The target is a ribosomal protein S18 acetylase RimI-like enzyme from Actinomycetes, possibly one domain of it: MPDPIIRPRQDDDLEPAGAALVDVHSTDGYPVEGVADPVAWLEPDGLISSWIAELDGQIVGHVAISEPQPGDDAVRLWLEQSDDTVDKVAVVGRLFVTKAARRKAIGEKLARAVVTDPLVRGKRLVLDVMDKDQDAIRLYERLGLQKIGTATHTFGEGQTITAHCYVVPEIP
The binder is a 63-residue minibinder of four short helices, which starts as: MKKKYTSEELGKNPDEFFEKIEEYFEQYLKENGYPEEALDDEEVYSEFYKEHVPPGYFLSLLQ

Co-folded model of the target and the binder:
């Protein structure tokens, strides 16, 4: 039985990761904004690092860490309830796992990669997740991430969805 | 009330944890009469996990 490989994303991964994102969108509706340009979506402003999951030579998962951006609800909520400053915070996002690979603990293995990434050592990791993305919410709850609040995410022509916001807790 | 696994049962590092949790989930499915397709069911897995794994155990292995 092949083991998944978790590794840093490289430029040659962008097209196949984009294809995997399109597959995830067709089954899950993630992201809610659509996937008009999947490669551009994988390269947001403020990107610090990103990680790929491979199974049998196929990209089956992805996660990214970015600098805080204007309008990040999880960042706002964390700064409101902590003594942290914005420079001590990083945002986890762009997390997806294809349906064919979900049970292989790939979400947990991607979480390990971001939690232990040296580029964000000393930073507090926050994220948000849309209410409809229940598998991701289940993952975050299994990992023991701390819920820090909710926000209303607006998209399209005024559609709204609840965003649930989490922080990776300090380990005593 | 159902028991949580101990740290000795779950392992001391992430790789041991992944091996143990897979084994225990397979046993759970067999003991509770789930079909083989439930191996890929995130909702069933999350229910199993919530019942038997201490919250935050996996993250604690990363420090």
């Amino acid at each position: 039985m092949p083991d998944p490989i978790i590794r840093p994303r490289q430029d040659d991964d962008l097209e196949p990761a984009g294809a995997a994102l399109v597959d995830v969108h067709s089954t899950d509706g993630y992201p809610v904004e659509g996937v008009a340009d999947p490669v551009a979506w994988l390269e947001p402003d403020g990107l610090i690092s990103s990680w790929i999951a491979e199974l049998d030579g196929q990209i089956v998962g992805h996660v990214a860490i970015s600098e805080p951006q204007p309008g990040d609800d999880a960042v706002r909520l964390w700064l409101e309830q902590s003594d942290d400053t914005v420079d001590k915070v990083a945002v986890v996002g762009r997390l997806f796992v294809t349906k064919a690979a979900r049970r292989k603990a790939i979400g947990e293995k991607l979480a390990r990669a971001v939690v232990t990434d040296p580029l964000v050592r000393g930073k507090r990791l926050v994220l948000d997740v849309m209410d409809k993305d229940q598998d991701a919410i289940r993952l975050y709850e299994r990992l023991g991430l701390q819920k820090i609040g909710t926000a209303t995410h607006t998209f399209g022509e005024g559609q709204t969805i609840t965003a649930h916001c989490y922080v990776v807790p300090e380990i005593p | 009330m159902k028991k949580k696994y101990t740290s000795e049962e779950l392992g001391k590092n992430p790789d041991e944890f992944f091996e143990k949790i897979e084994e225990y989930f397979e046993q759970y499915l067999k003991e509770n009469g789930y079909p083989e397709e439930a191996l890929d069911d995130e909702e069933v897995y999350s229910e199993f996990y919530k019942e038997h794994v201490p919250p935050g155990y996996f993250l604690s292995l990363l420090q």

Enzymes of the RimI family transfer acetyl groups to proteins. The site here joins target helices (E108, K109, R112, V115, T116, D135, R138, E141, R142, L143) to nearby loops (R103, A105, G144, L145, V168, I171, P172). It has two characters: a field of arginines, and a greasy patch around V115, L143 and I171. The starting binder meets the arginines with acids and aromatic rings, D15 on helix 1 pairing with R112, and D40, E42 and E43 with R103, R142 and R138. On helix 4, F58, L59 and L62 cover the greasy patch. Structures and binding effects alike are computed, the effects coming from a structure prediction model's scoring of the interface; nothing was measured.

Do F18M, F25M and L39I together sacrifice binding strength? No, predicted strength is preserved, and the starting design remains the running best. On helix 1, F18 packs on the target's A105, E108 and K109, and M18 keeps only the last two. F25 loses its packing on R103, and residue 39 on helix 2 loses its backbone hydrogen bond to R103. The contacts alone would suggest a cost, so they don't explain the tie.

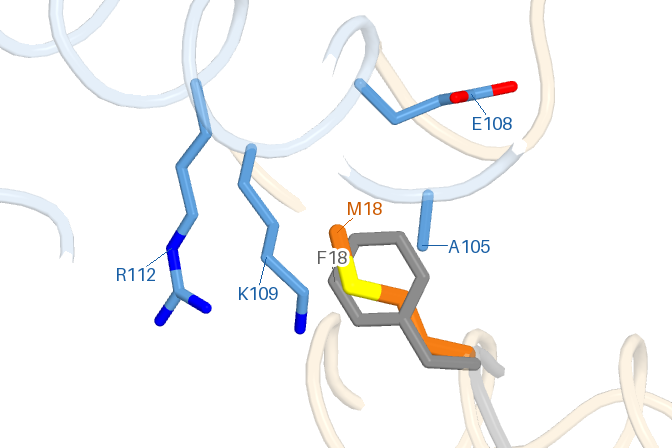
F18M at the target's A105, E108, K109 and R112, with the old side chain in gray, the new one in orange and target residues in blue. Throughout, dashed lines are the polar contacts of just the one model drawn; the discussion ignores those that don't recur across predictions.

Could I trouble you to assess whether D15E, F18Y and L59W turn this binder into a better or a worse binder? A worse binder, by prediction, so none is kept. W59 spreads over V115, L143, L145, V168 and P169 and hydrogen-bonds to the backbone of L143. Meanwhile E15 loses the salt bridge to R112, and Y18 no longer packs on E108. The lost charge pairing may outweigh the added ring contacts, but the three mutations can't be separated.

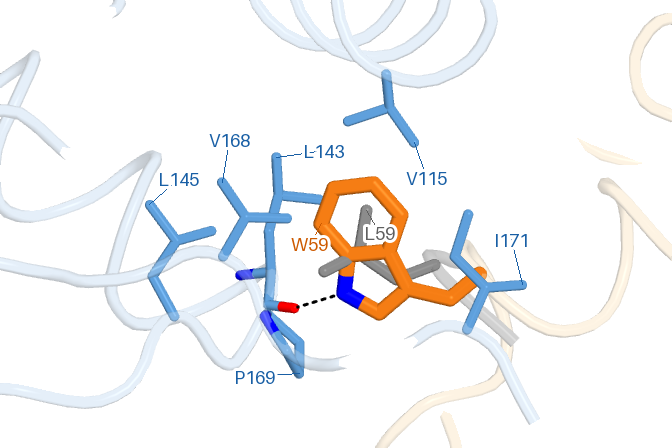
L59W beside the target's V115, L143, L145, V168, P169 and I171.

Is the effect of Y49D on affinity positive, negative, or null? Negative, the model predicts, and Y49 stays. This helix 3 residue packs on the target's R142 both before and after. An acid beside an arginine sounds promising, yet no salt bridge appears. The likely reason is that a broad aromatic ring covers the arginine better than a small acid does.

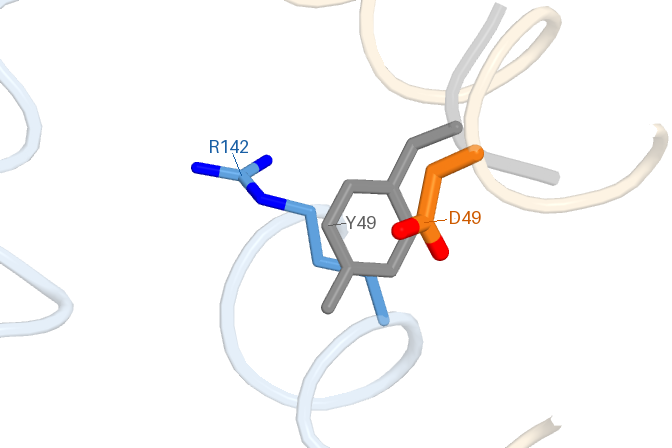
Y49D next to the target's R142.

How does E22D alter the way the binder recognises the target? Recognition is predicted to be unchanged, and the running best stands. On helix 1, E22 only grazes R103, while D22 forms a salt bridge with it. Elsewhere L62 picks up T116 and L59 lets go of P169. Perhaps the new pairing repays little more than the cost of stripping water from the two charges.

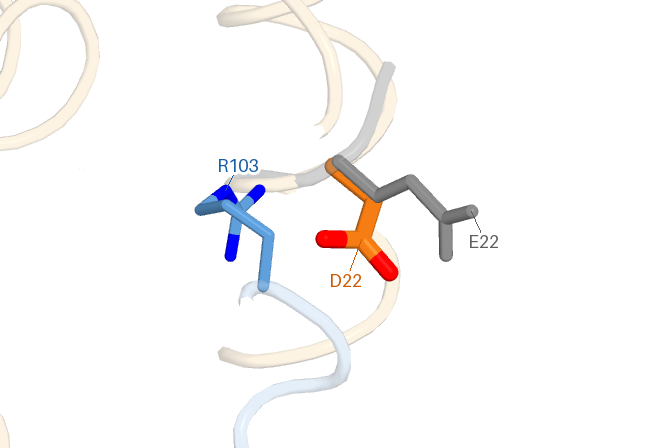
E22D near the target's R103.

Does S60G sacrifice binding strength? No, the predicted strength holds level, and S60 remains. The serine, on helix 4, has only a glancing contact with the target's I171, and glycine has none. So little side chain is involved that there was probably little to lose.

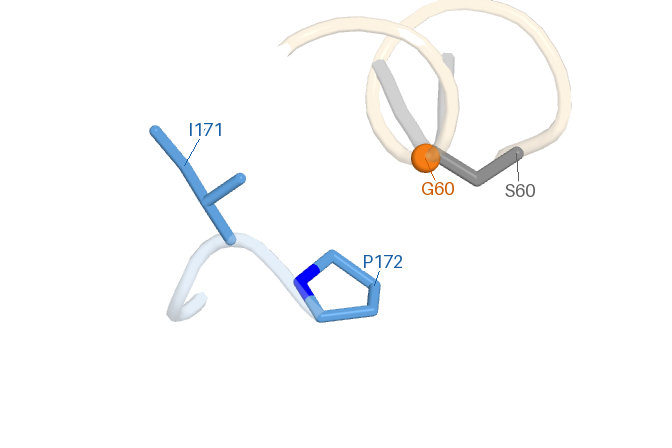
S60G near the target's I171 and P172.

Could I trouble you to assess whether F18W, S46K and L59F make this a better or a worse binder? A far worse one, according to the model, which finds no reliable placement against the target; all three are dropped. Before the change, F18 packs on A105, E108 and K109, S46 packs on R138 and hydrogen-bonds to R142, and L59 covers L143, P169 and I171. K46 would bring a positive charge towards two arginines, a plausible source of trouble, though the bulkier rings at 18 and 59 could share the blame.

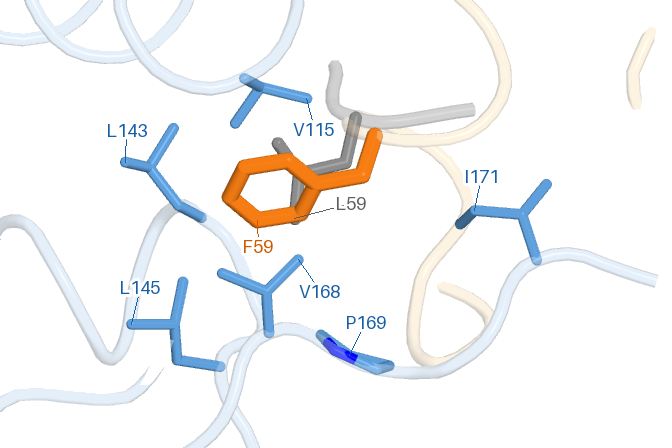
L59F with the target's V115, L143, L145, V168, P169 and I171.

Is the effect of E42P, L62F and Q63E on affinity positive, negative, or null? Strongly negative in the prediction, again with no dependable docked position, so the running best is untouched. E42, on helix 3, holds a salt bridge with the target's R142, L62 packs on R112 and V115, and Q63 rests on I171. Proline can't carry the charge that pairs with R142, which may matter most, but nothing here isolates it from the other two mutations.

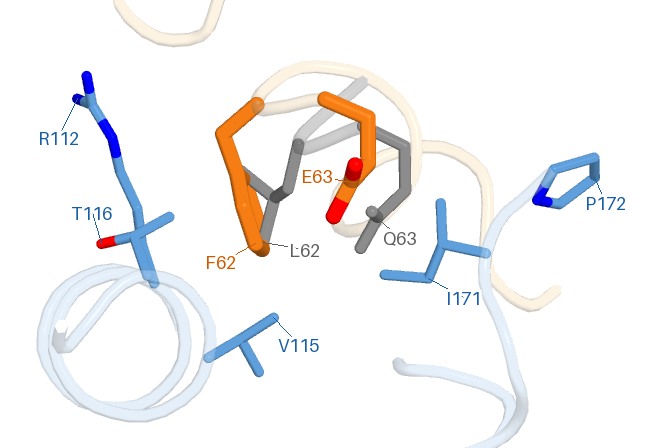
L62F and Q63E around the target's R112, V115, T116, I171 and P172.

How does L39Y alter the way the binder recognises the target? Recognition stays about the same, the model expects, and L39 is retained. The residue's backbone hydrogen bond to R103 survives. The tyrosine side chain adds a hydrogen bond to R103's backbone and packs on that arginine too. Why these extra contacts bring no predicted gain isn't clear from the structure.

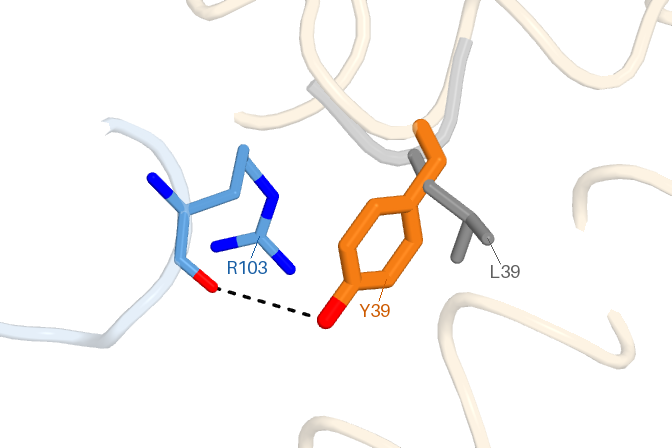
L39Y at the target's R103.

Does P54N sacrifice binding strength? No, predicted strength improves, and N54 joins the running best. Residue 54 sits in the loop before helix 4 and touches nothing on the target, as proline or as asparagine. The change shows up nearby: G56 gains a backbone-to-backbone hydrogen bond with R142, while L59 loses P169. Proline is the more rigid residue, so asparagine may let the loop settle more favorably.

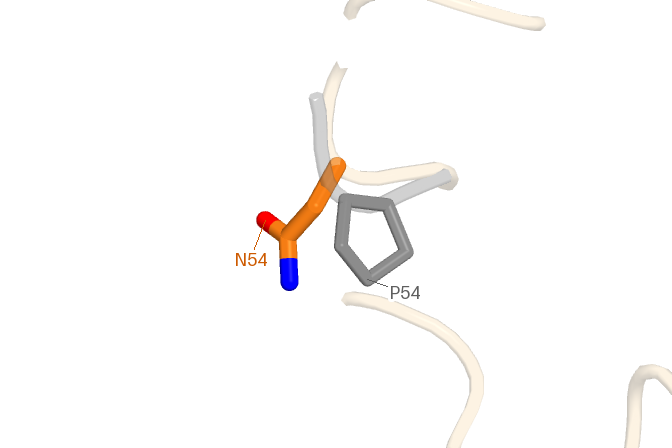
P54N in the binder's loop, with no target residue close enough to be drawn.

Could I trouble you to assess whether D40E, on top of P54N, gives a better or a worse binder? Neither; it is predicted to be comparable, and D40 stays. At this helix 2 position both acids make only loose contact with the target's R102 and R103. Around them, E22 gains a salt bridge with R103 and D15 loses its own with R112. One charge pair replacing another may be why the balance holds.

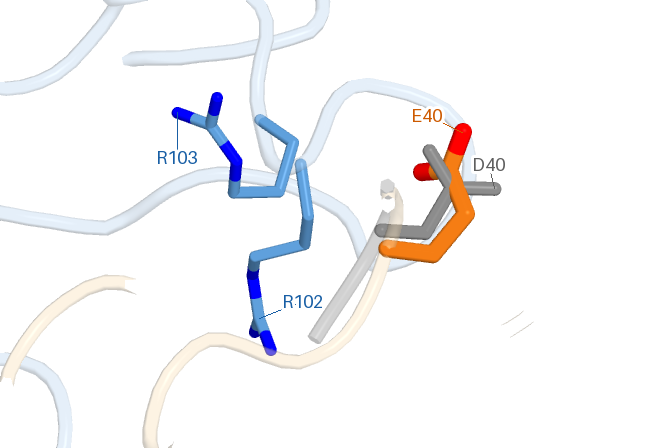
D40E near the target's R102 and R103.

Is the effect of D15P on affinity positive, negative, or null? Negative, and by a large predicted margin, with no trustworthy placement on the target; D15 is kept. This single mutation removes the acid that pairs with R112 from helix 1. Proline has no charge to offer and also fits poorly within most helices, so either loss could be responsible.

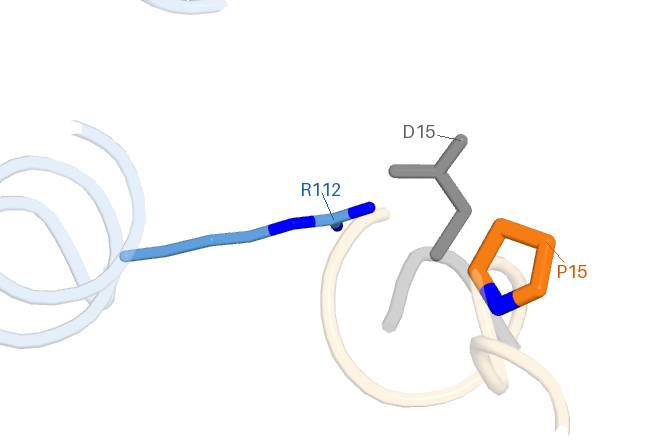
D15P facing the target's R112.

How does E42D alter the way the binder recognises the target? Recognition improves in the prediction, and D42 is carried forward alongside N54. E42 has a salt bridge with R142, whereas D42 has one with both R138 and R142. It still packs on D135, an uncomfortable like-charged neighbor, and E43 gives up its packing on R138. The second arginine partner probably outweighs those drawbacks.

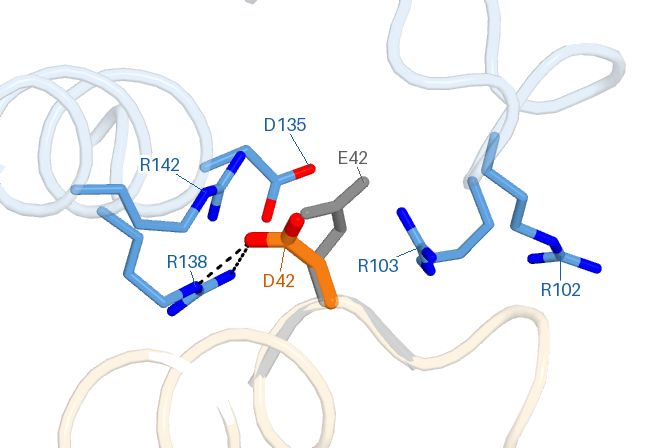
E42D among the target's R102, R103, D135, R138 and R142.

Does E19D sacrifice binding strength? No, predicted strength is preserved, with no gain either, so E19 remains for now. The residue lies on helix 1 but has no steady contact with the target in either form. The charge is the same and only the length differs, which fits the flat result.

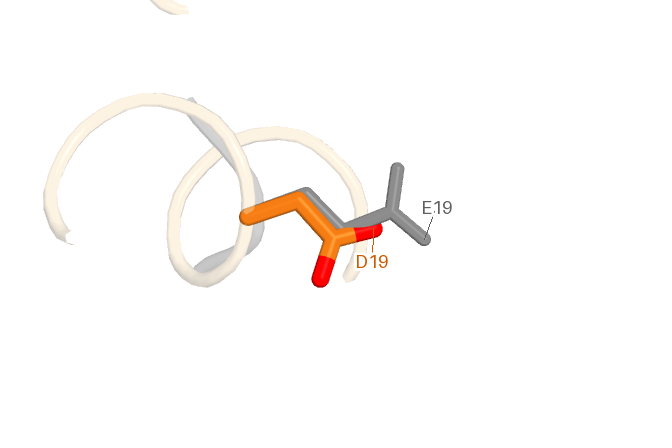
E19D on helix 1, with no target residue close enough to be drawn.

Could I trouble you to assess whether E47K turns this binder into a better or a worse binder? Neither; the model rates the two as comparable, and E47 stays. Here the charge is reversed outright, on the same helix as D42. But residue 47 makes no steady contact with the target before or after, so its charge is probably too remote to count for much.

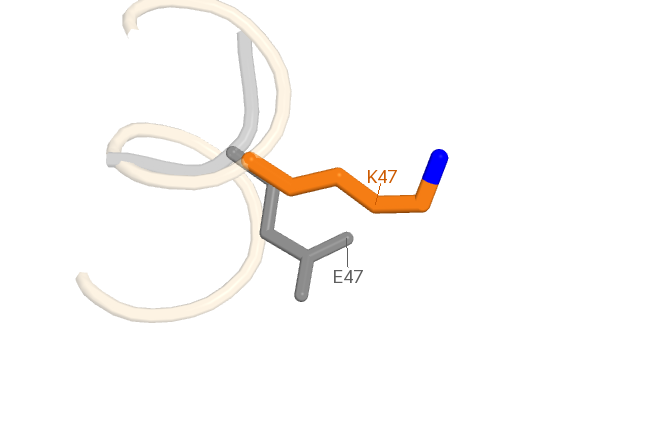
E47K on helix 3, with no target residue close enough to be drawn.

Is the effect of G56L on affinity positive, negative, or null? Null, as predicted, and G56 is retained. The loop loses its backbone hydrogen bond with the target's R142, while L56 packs on G144 and I171. E43 and S46 also gain arginine packing, but F58 lets go of R112 and L59 of L143. Gains and losses seem to cancel, which also suggests that the G56 hydrogen bond isn't indispensable.

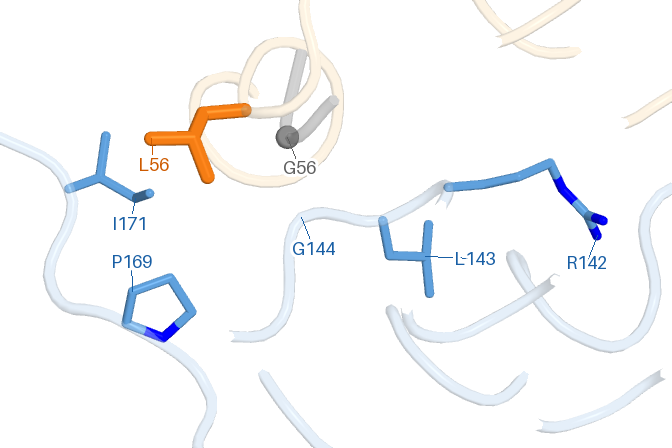
G56L beside the target's R142, L143, G144, P169 and I171.

How do F18L, E19D and Y28W together alter the way the binder recognises the target? Recognition improves, by prediction, and all three enter the running best. L18 still packs on A105, E108 and K109, while residues 19 and 28 touch nothing steadily. P14 loses its packing on R112 and E43 its salt bridge with R138, so the contacts don't explain the gain. E19D was neutral alone in this same background, which points to F18L, Y28W or the combination.

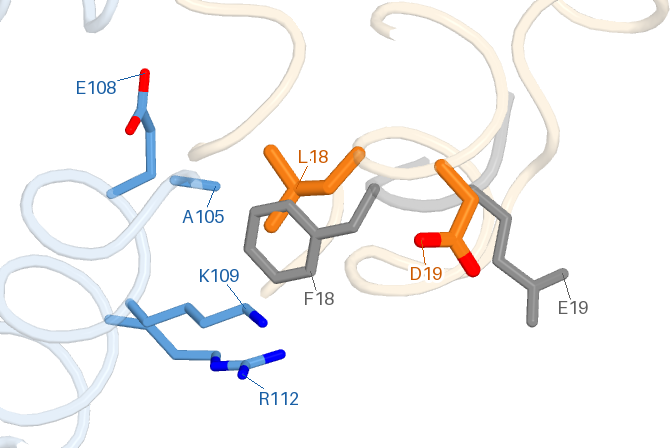
F18L and E19D near the target's A105, E108, K109 and R112.

Do P14R, D15Q and D42W sacrifice binding strength? Yes, a great deal of it is predicted to go, and the running best keeps P14, D15 and D42. The binder shifts to a different pose. R14 pairs with the target's E108, but Q15 has no salt bridge to R112, and W42 swaps its arginine partners for Q134, I137, E141 and H164. Losing two acids from an arginine-rich site is a likely cause, though the mutations were made together.

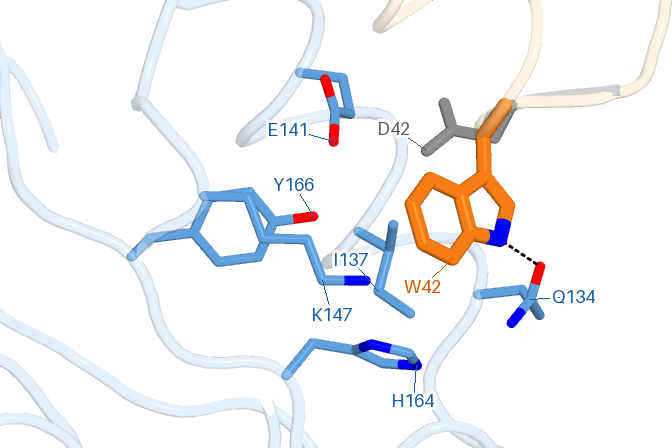
D42W with the target's Q134, I137, E141, K147, H164 and Y166, the old binder laid onto the new pose.

The overall best is therefore the starting design plus F18L, E19D, Y28W, E42D and P54N, predicted to be far better than where it began: MKKKYTSEELGKNPDEFLDKIEEYFEQWLKENGYPEEALDDDEVYSEFYKEHVNPGYFLSLLQ

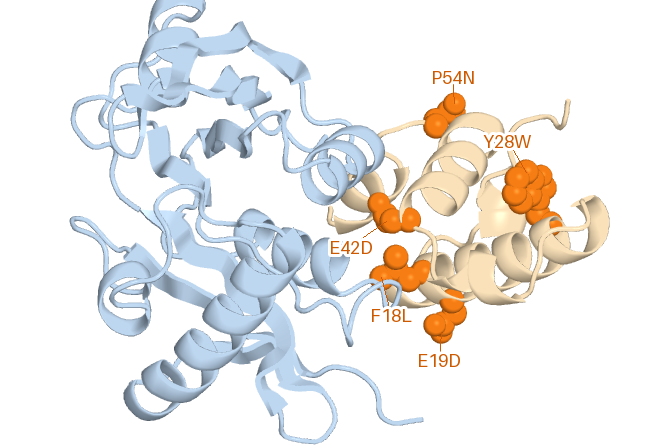
The whole final complex, with the target in pale blue, the binder in pale orange and the side chains that differ from the start as orange spheres.

What does this target want from a binder? Above all, the predictions favor acids facing its arginines. Position 15 pairs with R112 and should stay aspartate: proline alone is ruinous there, and glutamate and glutamine appear only in losing combinations. Position 42 favors aspartate, which reaches both R138 and R142; proline and tryptophan there came only with large losses, each in company. Position 49 wants tyrosine's ring against R142, not an acid.

Position 18 suits a greasy side chain over A105, E108 and K109. Leucine sits in the best design and methionine was tolerated, but neither was tested alone. On helix 4, F58, L59 and L62 cover the greasy patch, and larger rings at 59 appeared only in losing groups, so leucine is the safer choice.

Positions 22, 39, 40, 56 and 60 tolerate the single changes tried, even where contacts shift. The loop at 54 favors asparagine over proline without touching the target. What to avoid is proline at 15, losing the acids at 15 and 42, and, more tentatively, a lysine at 46 near R138 and R142. Counting contacts isn't enough: several variants gained them with no predicted benefit.